The starting design was a 125-residue nanobody against a DUF448 domain-containing protein from Mollicutes.

Target: MKHTPLRTCLITREKLPKNQLLRIVKTKDQGVIFDSTGKMNGRGAYIKNDIKVIKKAKQKKLLSKHFETDVHASLYETLEAMCHDA

Starting binder: QVQLVESGGGSVQAGGSLRLSCAASGTTLSDSLNGWFRQAPGKEREGVAALNPGRGSTYYADSVKGRFTVSLDNAKNTVYLQMNSLKPEDTALYYCAAVDPNAPGFYWGGPASYWGQGTQVTVSA

Predicted complex (target, then binder):
Amino acid sequence: MKHTPLRTCLITREKLPKNQLLRIVKTKDQGVIFDSTGKMNGRGAYIKNDIKVIKKAKQKKLLSKHFETDVHASLYETLEAMCHDA
Amino acid sequence: QVQLVESGGGSVQAGGSLRLSCAASGTTLSDSLNGWFRQAPGKEREGVAALNPGRGSTYYADSVKGRFTVSLDNAKNTVYLQMNSLKPEDTALYYCAAVDPNAPGFYWGGPASYWGQGTQVTVSA
């Protein structure tokens, strides 16, 4: 199958192709980090690759709530910098 | 081996401008997520501005938005921070940082990041 699998955006609840989403993973050793490959082992979450959605997640600390742990502010900064603005 | 060398720090009165430079070797900044952190005495290090040249995207801290601009000179492999309308609150040690955005997992400023030695910026009232 040549189609990109769909995943649900944590923030908007939209089901989107994985290539329109940024994956975040909670790891045992490095905490909550951006998964650039999409293939890292661990509990994952997806956020729409959209600057307004990322800023909402930062403002409301939604990754910390989802992963039930503190998330470094620089993770949200990373997501903003990896975001593809249209 | 990767080296990042900052320059351009100094003392300036409030309202003034400074331009920080970070020359890189051992890595190509156009292929990295790079930019600037700062740390004032007794405070946590904070991200100031970031540039992802491969995606054409930037990040700016709310406290500097509209006053600071990050940019890259590919030919010199150097990232700049243009700092305008400086305030005493901008006083800090400024660090250049870079990370490979193709590393499996990361956040910029995290363990996989490369850092410069820092350059001091002091803004007097």

Numbering runs sequentially along each chain, without an antibody scheme. The binder's CDR3 lay against a target strand and the following loop, making backbone hydrogen bonds with F34 and S36. Its F106, Y107 and W108 reached the target helix spanning S74 to M82, while CDR1 and CDR2 gathered around that helix's far end. All structures and binding effects here are computed estimates that would need checking at the bench.

Each variant was made from the best design so far, the baseline, and compared with it. Mutations always refer to the binder.

## Variant 1: Y59K/F106W

Y59K/F106W — predicted call: far worse. In CDR2, Y59 had rested against target E77 and E80. In CDR3, F106 had touched target F34 and T78 and shared a backbone hydrogen bond with F34. The variant could not be placed reliably. Lysine might suit the glutamates but gives up a flat ring, and tryptophan may be too large between strand and helix. Either could have been responsible.

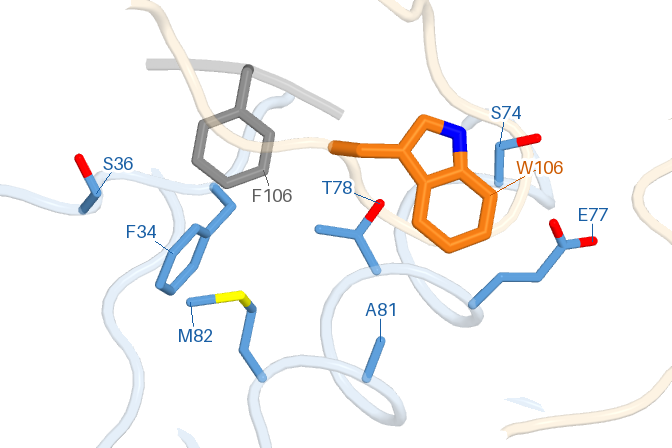
F106W near target F34 and T78, overlaid on the earlier pose, with the old side chain gray, the new one orange and target residues blue. These views use one predicted model apiece and draw its polar contacts as dashes; the discussion ignores those that don't recur across predictions.

## Variant 2: P101L/W108N

Assessing P101L/W108N predicted a binder far behind the baseline. Both positions are in CDR3: P101 had touched target M82, and W108 had hydrogen-bonded to E77 and, through backbone, to T78. No dependable binding mode emerged. Leucine keeps a nonpolar surface, whereas asparagine has little of tryptophan's reach or area, but the pair did not separate their effects.

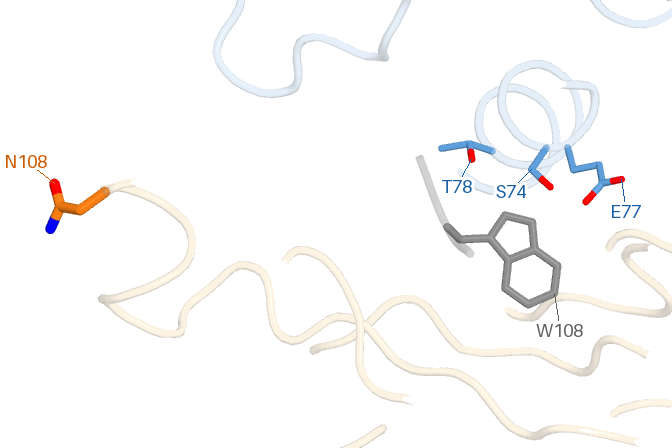
W108N overlaid on the earlier pose, beside target S74, E77 and T78.

## Variant 3: G105L

Under G105L, predicted affinity dropped sharply. This CDR3 glycine had only grazed target Q30, I33, F34 and M40, and with leucine the binder's position became uncertain. Light contact need not mean spare room. G105 sat between residues that hydrogen-bonded to the target backbone, so a side chain may have crowded the strand or disfavored the loop's shape.

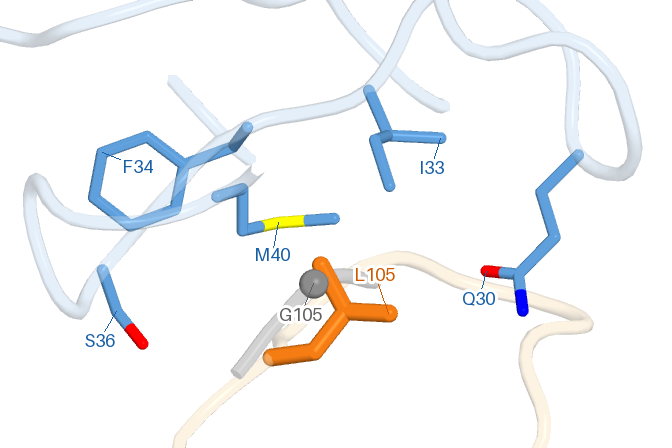
G105L among target Q30, I33, F34, S36 and M40.

## Variant 4: R55W/G105W

The binder bearing R55W/G105W was predicted to engage the target far less tightly than the baseline. In CDR2, R55 had lain against target M82 and H84 and hydrogen-bonded to the M82 backbone. Neither tryptophan's contacts could be trusted. Since leucine at 105 had been enough for a large loss, G105W was the natural suspect, leaving R55W hard to judge.

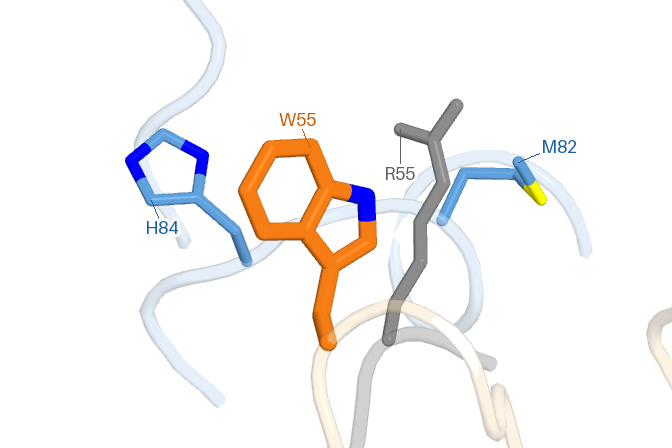
R55W beside target M82 and H84.

## Variant 5: Y59K/P101E

With Y59K/P101E in place, the modelled binder fell far short of the baseline. It had no well-defined fit to replace the contacts of Y59 with target E77 and E80, or of P101 with M82. A carboxylate is a poor partner for methionine and costly to bury, which may have mattered, though Y59K clouded that reading.

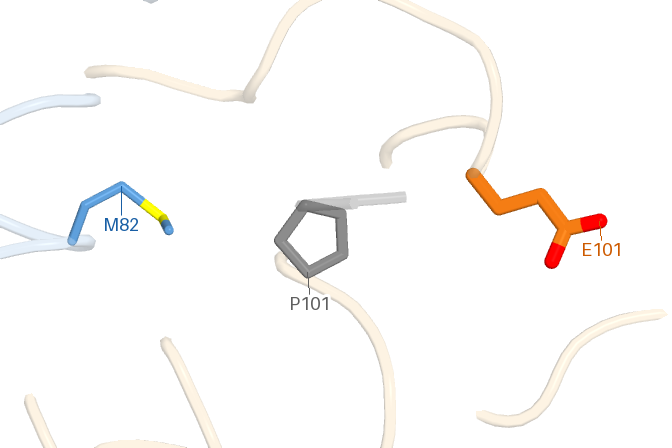
P101E overlaid on the earlier pose, next to target M82.

## Variant 6: F106Q

The F106Q variant's predicted engagement faded steeply. The phenyl ring had bridged target F34 and T78, and without it no convincing complex formed. Glutamine can make the same backbone hydrogen bond in principle, so the loss pointed to the side chain. A flexible, polar amide probably could not replace the ring's nonpolar packing.

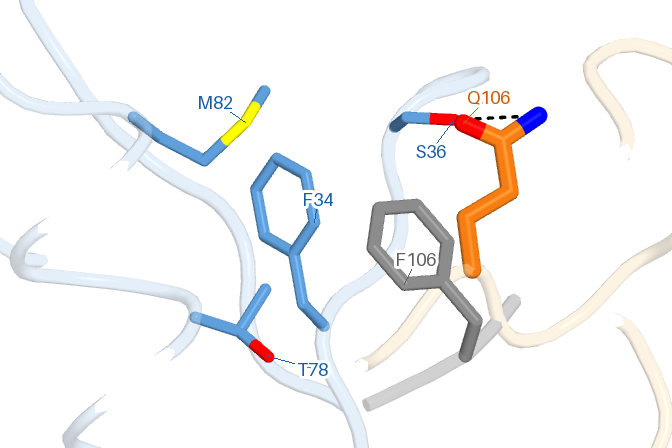
F106Q with target F34, S36, T78 and M82.

## Variant 7: L33A/A103S

L33A/A103S — computed call: far worse. L33 in CDR1 had leaned on target A81, and A103 in CDR3 had used its backbone to hydrogen-bond with S36. The variant's placement was unresolved. Serine retains that backbone, while alanine at 33 could leave a gap over the helix, so L33A seemed the likelier cause, though it was not tested alone.

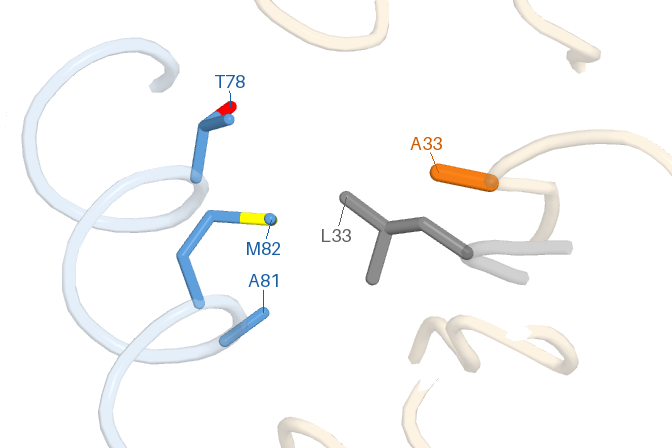
L33A near target T78, A81 and M82.

## Variant 8: L33A/Y59K

On assessment, L33A/Y59K was predicted to underperform the baseline badly. It altered two supports along one helix, L33 at target A81 and Y59 at E77 and E80, and left no credible arrangement. Lysine's charge evidently did not rescue the pair, but neither mutation could take the blame alone.

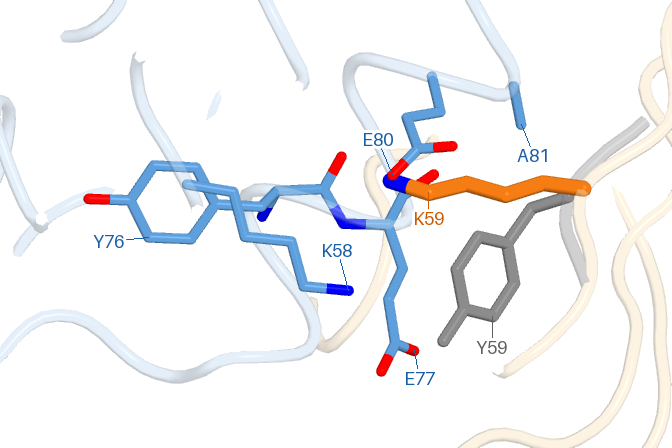
Y59K overlaid on the earlier pose, with target K58, E77, E80 and A81.

## Variant 9: P101N/W108T

Under P101N/W108T, expected affinity went down a long way. Small polar residues replaced the proline touching target M82 and the tryptophan bonded to E77 and T78, and the model could not settle on a fit. Both can form hydrogen bonds, but that probably did not compensate for the lost shape and nonpolar surface.

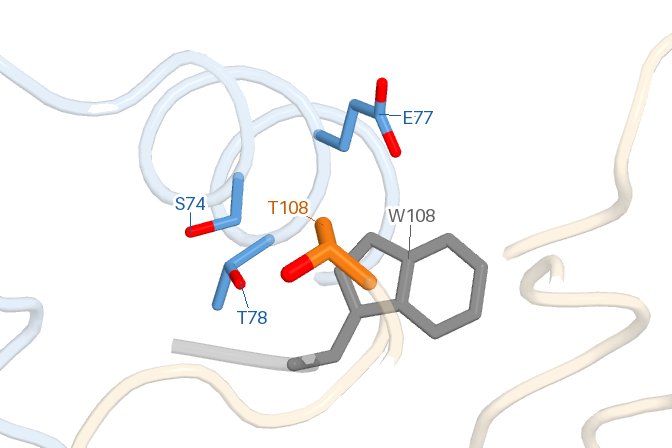
W108T beside target S74, E77 and T78.

## Variant 10: R55V/W108H

The binder bearing R55V/W108H was modelled as holding the target much less tightly than the baseline, with no clear orientation. Valine cannot make arginine's side-chain hydrogen bond to the target M82 backbone and has less reach toward H84. Histidine keeps an aromatic ring and a donor near E77 but is smaller than tryptophan. Either shortening may have hurt.

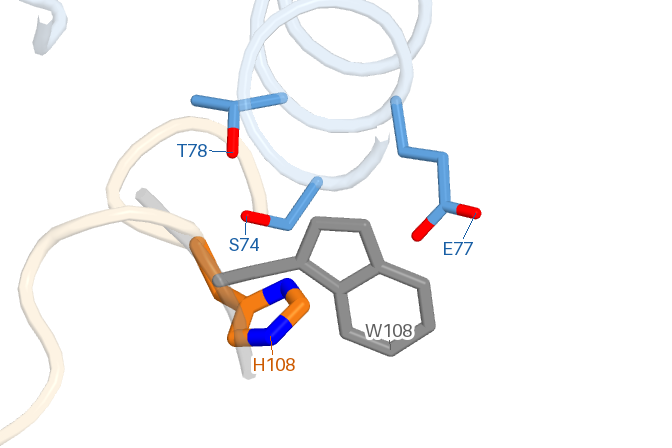
R55V's partner mutation, W108H, with target S74, E77 and T78.

## Variant 11: R55Y/A103L

With R55Y/A103L in place, the binder was predicted to outbind the baseline. Y55 gave up the hydrogen bond to the target M82 backbone but stayed against M82 and H84, where a broad ring plausibly fits well. L103 kept the backbone bond to S36, and binder F106 gained contact with M82. The credit could not be divided, and both mutations entered the new baseline.

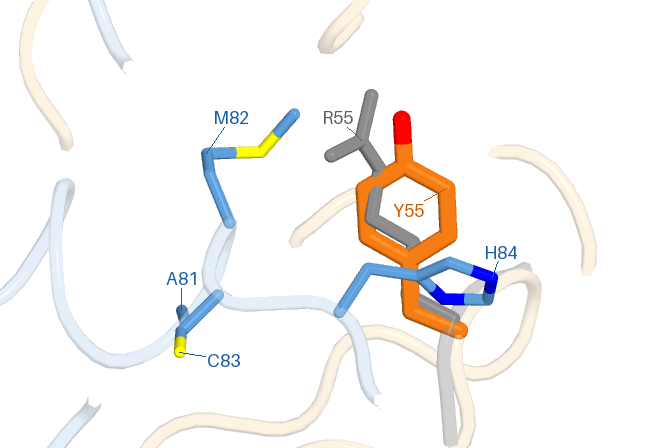
R55Y with target A81, M82, C83 and H84.

## Variant 12: Y55K/Y59M

The Y55K/Y59M variant's engagement was predicted to weaken greatly. Binder Y55 had covered target M82 and H84, while Y59 in this baseline hydrogen-bonded to E77 as well as touching E77 and E80. Their replacements had no reliable location on the target. Two rigid rings became flexible chains, and methionine lacks the hydroxyl, so lost packing and lost bonding were both plausible causes.

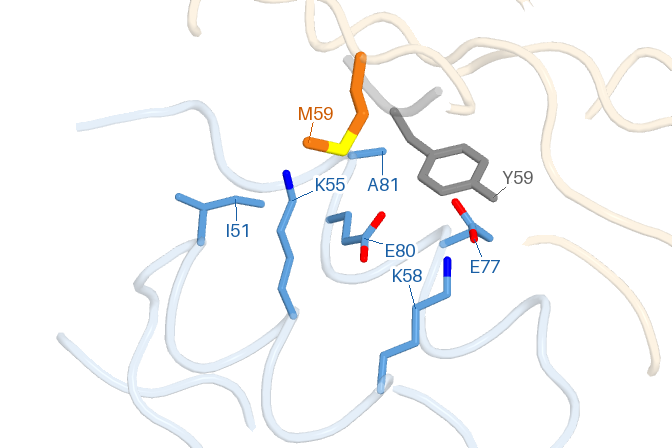
Y59M among target I51, K55, E77, E80 and A81.

## Variant 13: L33F/G105P

L33F/G105P — modelled call: far worse. L33 had met target A81, and G105 had brushed I33, F34 and M40. How the variant would sit remained unclear. Phenylalanine may have crowded the helix, while proline restricts the backbone and removes its amide hydrogen. The result fit a need for glycine at 105 without isolating it.

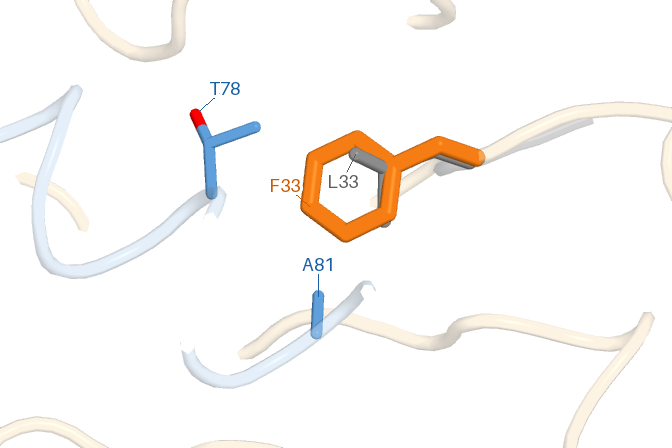
L33F overlaid on the earlier pose, near target T78 and A81.

## Variant 14: P101I

Assessed alone, P101I was predicted to trail the baseline by a wide margin. Isoleucine still touched target M82, but binder P104 lost its backbone hydrogen bonds to S36, and F106 lost its bond to F34. Isoleucine branches right next to the backbone, which may have distorted CDR3 enough to pull it off the strand.

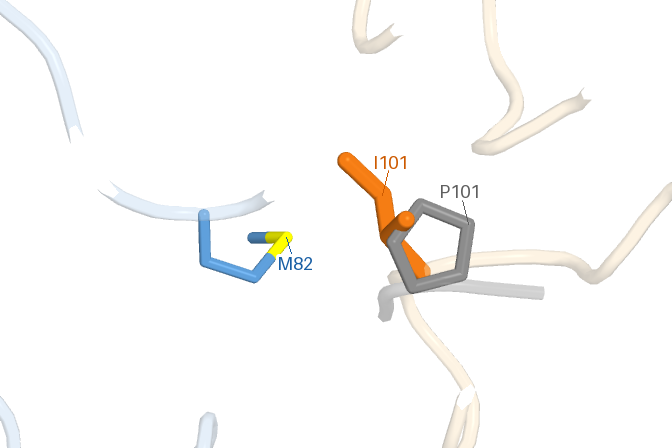
P101I next to target M82.

## Variant 15: A112D

Under A112D, predicted affinity held about steady. Neither residue at this CDR3 position made lasting contact with the target, yet the interface shifted. Binder F37 and the G47 backbone, both in the framework, picked up target E77, and Y59 traded its packing against E77 for I51. Binder N52 and S57 lost hydrogen bonds to the backbones of A81 and C83. Gains and losses may have cancelled, and the baseline was unchanged.

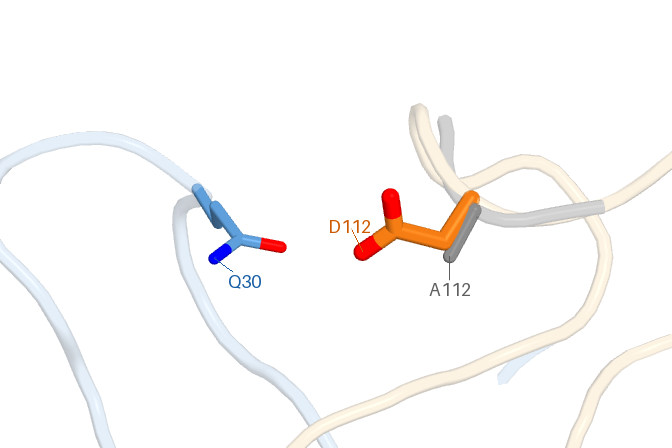
A112D with target Q30.

## Variant 16: A112D/S113A

The binder bearing A112D/S113A was predicted to engage the target more tightly than the baseline. Neither CDR3 position touched the target consistently, before or after. Much the same shift appeared: F37 and G47 gained target E77, while the N52 and S57 bonds and Y59's packing against E77 went. This time binder A50 also met A81.

Because A112D alone had been neutral, S113A seemed to make the difference, at least alongside it. An effect on loop shape is possible, but the contacts did not reveal a mechanism. Both mutations were carried forward.

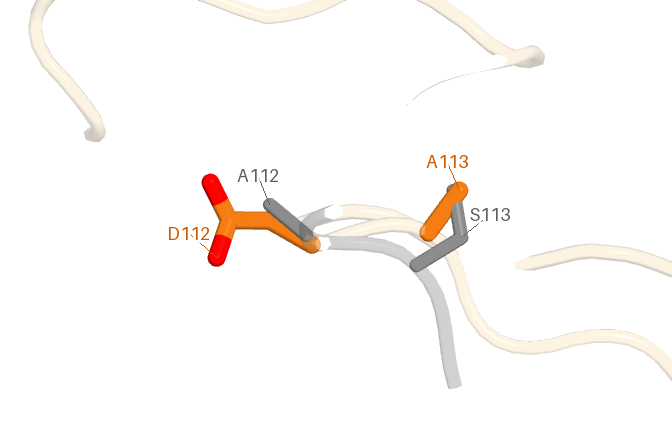
A112D and S113A, with no target residue close enough to be drawn.

## Variant 17: P101L

With P101L in place, the modelled binder outperformed the baseline, and the mutation was kept. Leucine retained proline's contact with target M82, although binder Y55 lost its own contact there and W108 lost a hydrogen bond to the E77 backbone.

Unlike with isoleucine, the bonds to F34 and S36 survived. Leucine branches farther from the backbone and may reach M82 without straining the loop, though the two were tested on different baselines. The result also cast suspicion on W108N in variant 2, with the same caveat.

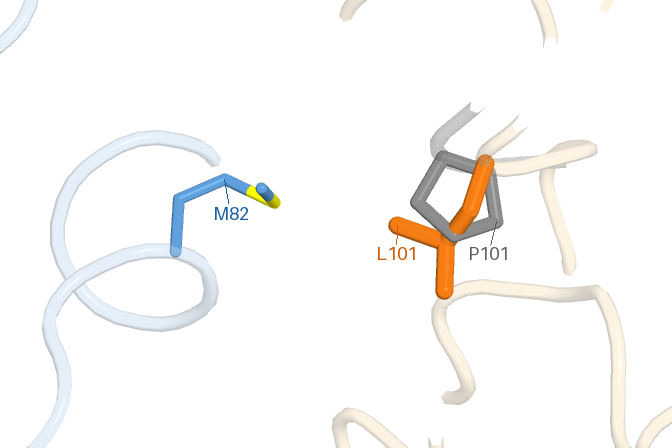
P101L next to target M82.

## What the predictions favor

The best design was variant 17, carrying R55Y/P101L/A103L/A112D/S113A. It was predicted to bind far better than the start, with a confidently modelled interface.

Final binder: QVQLVESGGGSVQAGGSLRLSCAASGTTLSDSLNGWFRQAPGKEREGVAALNPGYGSTYYADSVKGRFTVSLDNAKNTVYLQMNSLKPEDTALYYCAAVDLNLPGFYWGGPDAYWGQGTQVTVSA

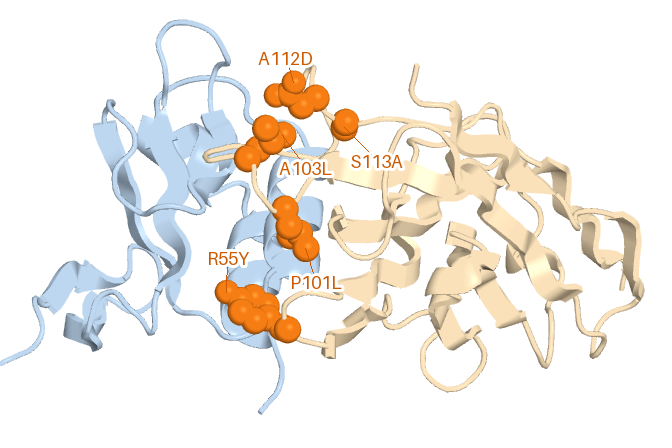
The final complex, with the target pale blue, the binder pale orange and side chains that differ from the start as orange spheres.

The predictions favor a CDR3 that keeps its backbone hydrogen bonds to target F34 and S36, made here by L103, P104 and F106. Glycine at 105 and phenylalanine at 106 had the clearest support, since a single mutation at either brought a large predicted loss. Large aromatics followed: Y107 spanned target I33, S74, L75 and T78, and W108 covered S74, E77 and T78. Y107 was never varied, and W108 only in pairs.

Around target A81 and M82, the models favor nonpolar side chains of the right shape, with leucine at binder 33 and 101. Tyrosines suited the edges, Y55 against target H84 and Y59 against I51, K55 and E80, with a hydrogen bond to E80. The framework helped too, with F37 and G47 at target E77 and D62 forming a salt bridge to target K55. The D112/A113 pair appeared to help indirectly.

The predictions argue against bulk at 105, a polar replacement for F106 and isoleucine at 101. More tentatively, since these came only in pairs, they discourage shrinking W108, resizing L33, putting polar residues at 101 or giving up the ring at 59.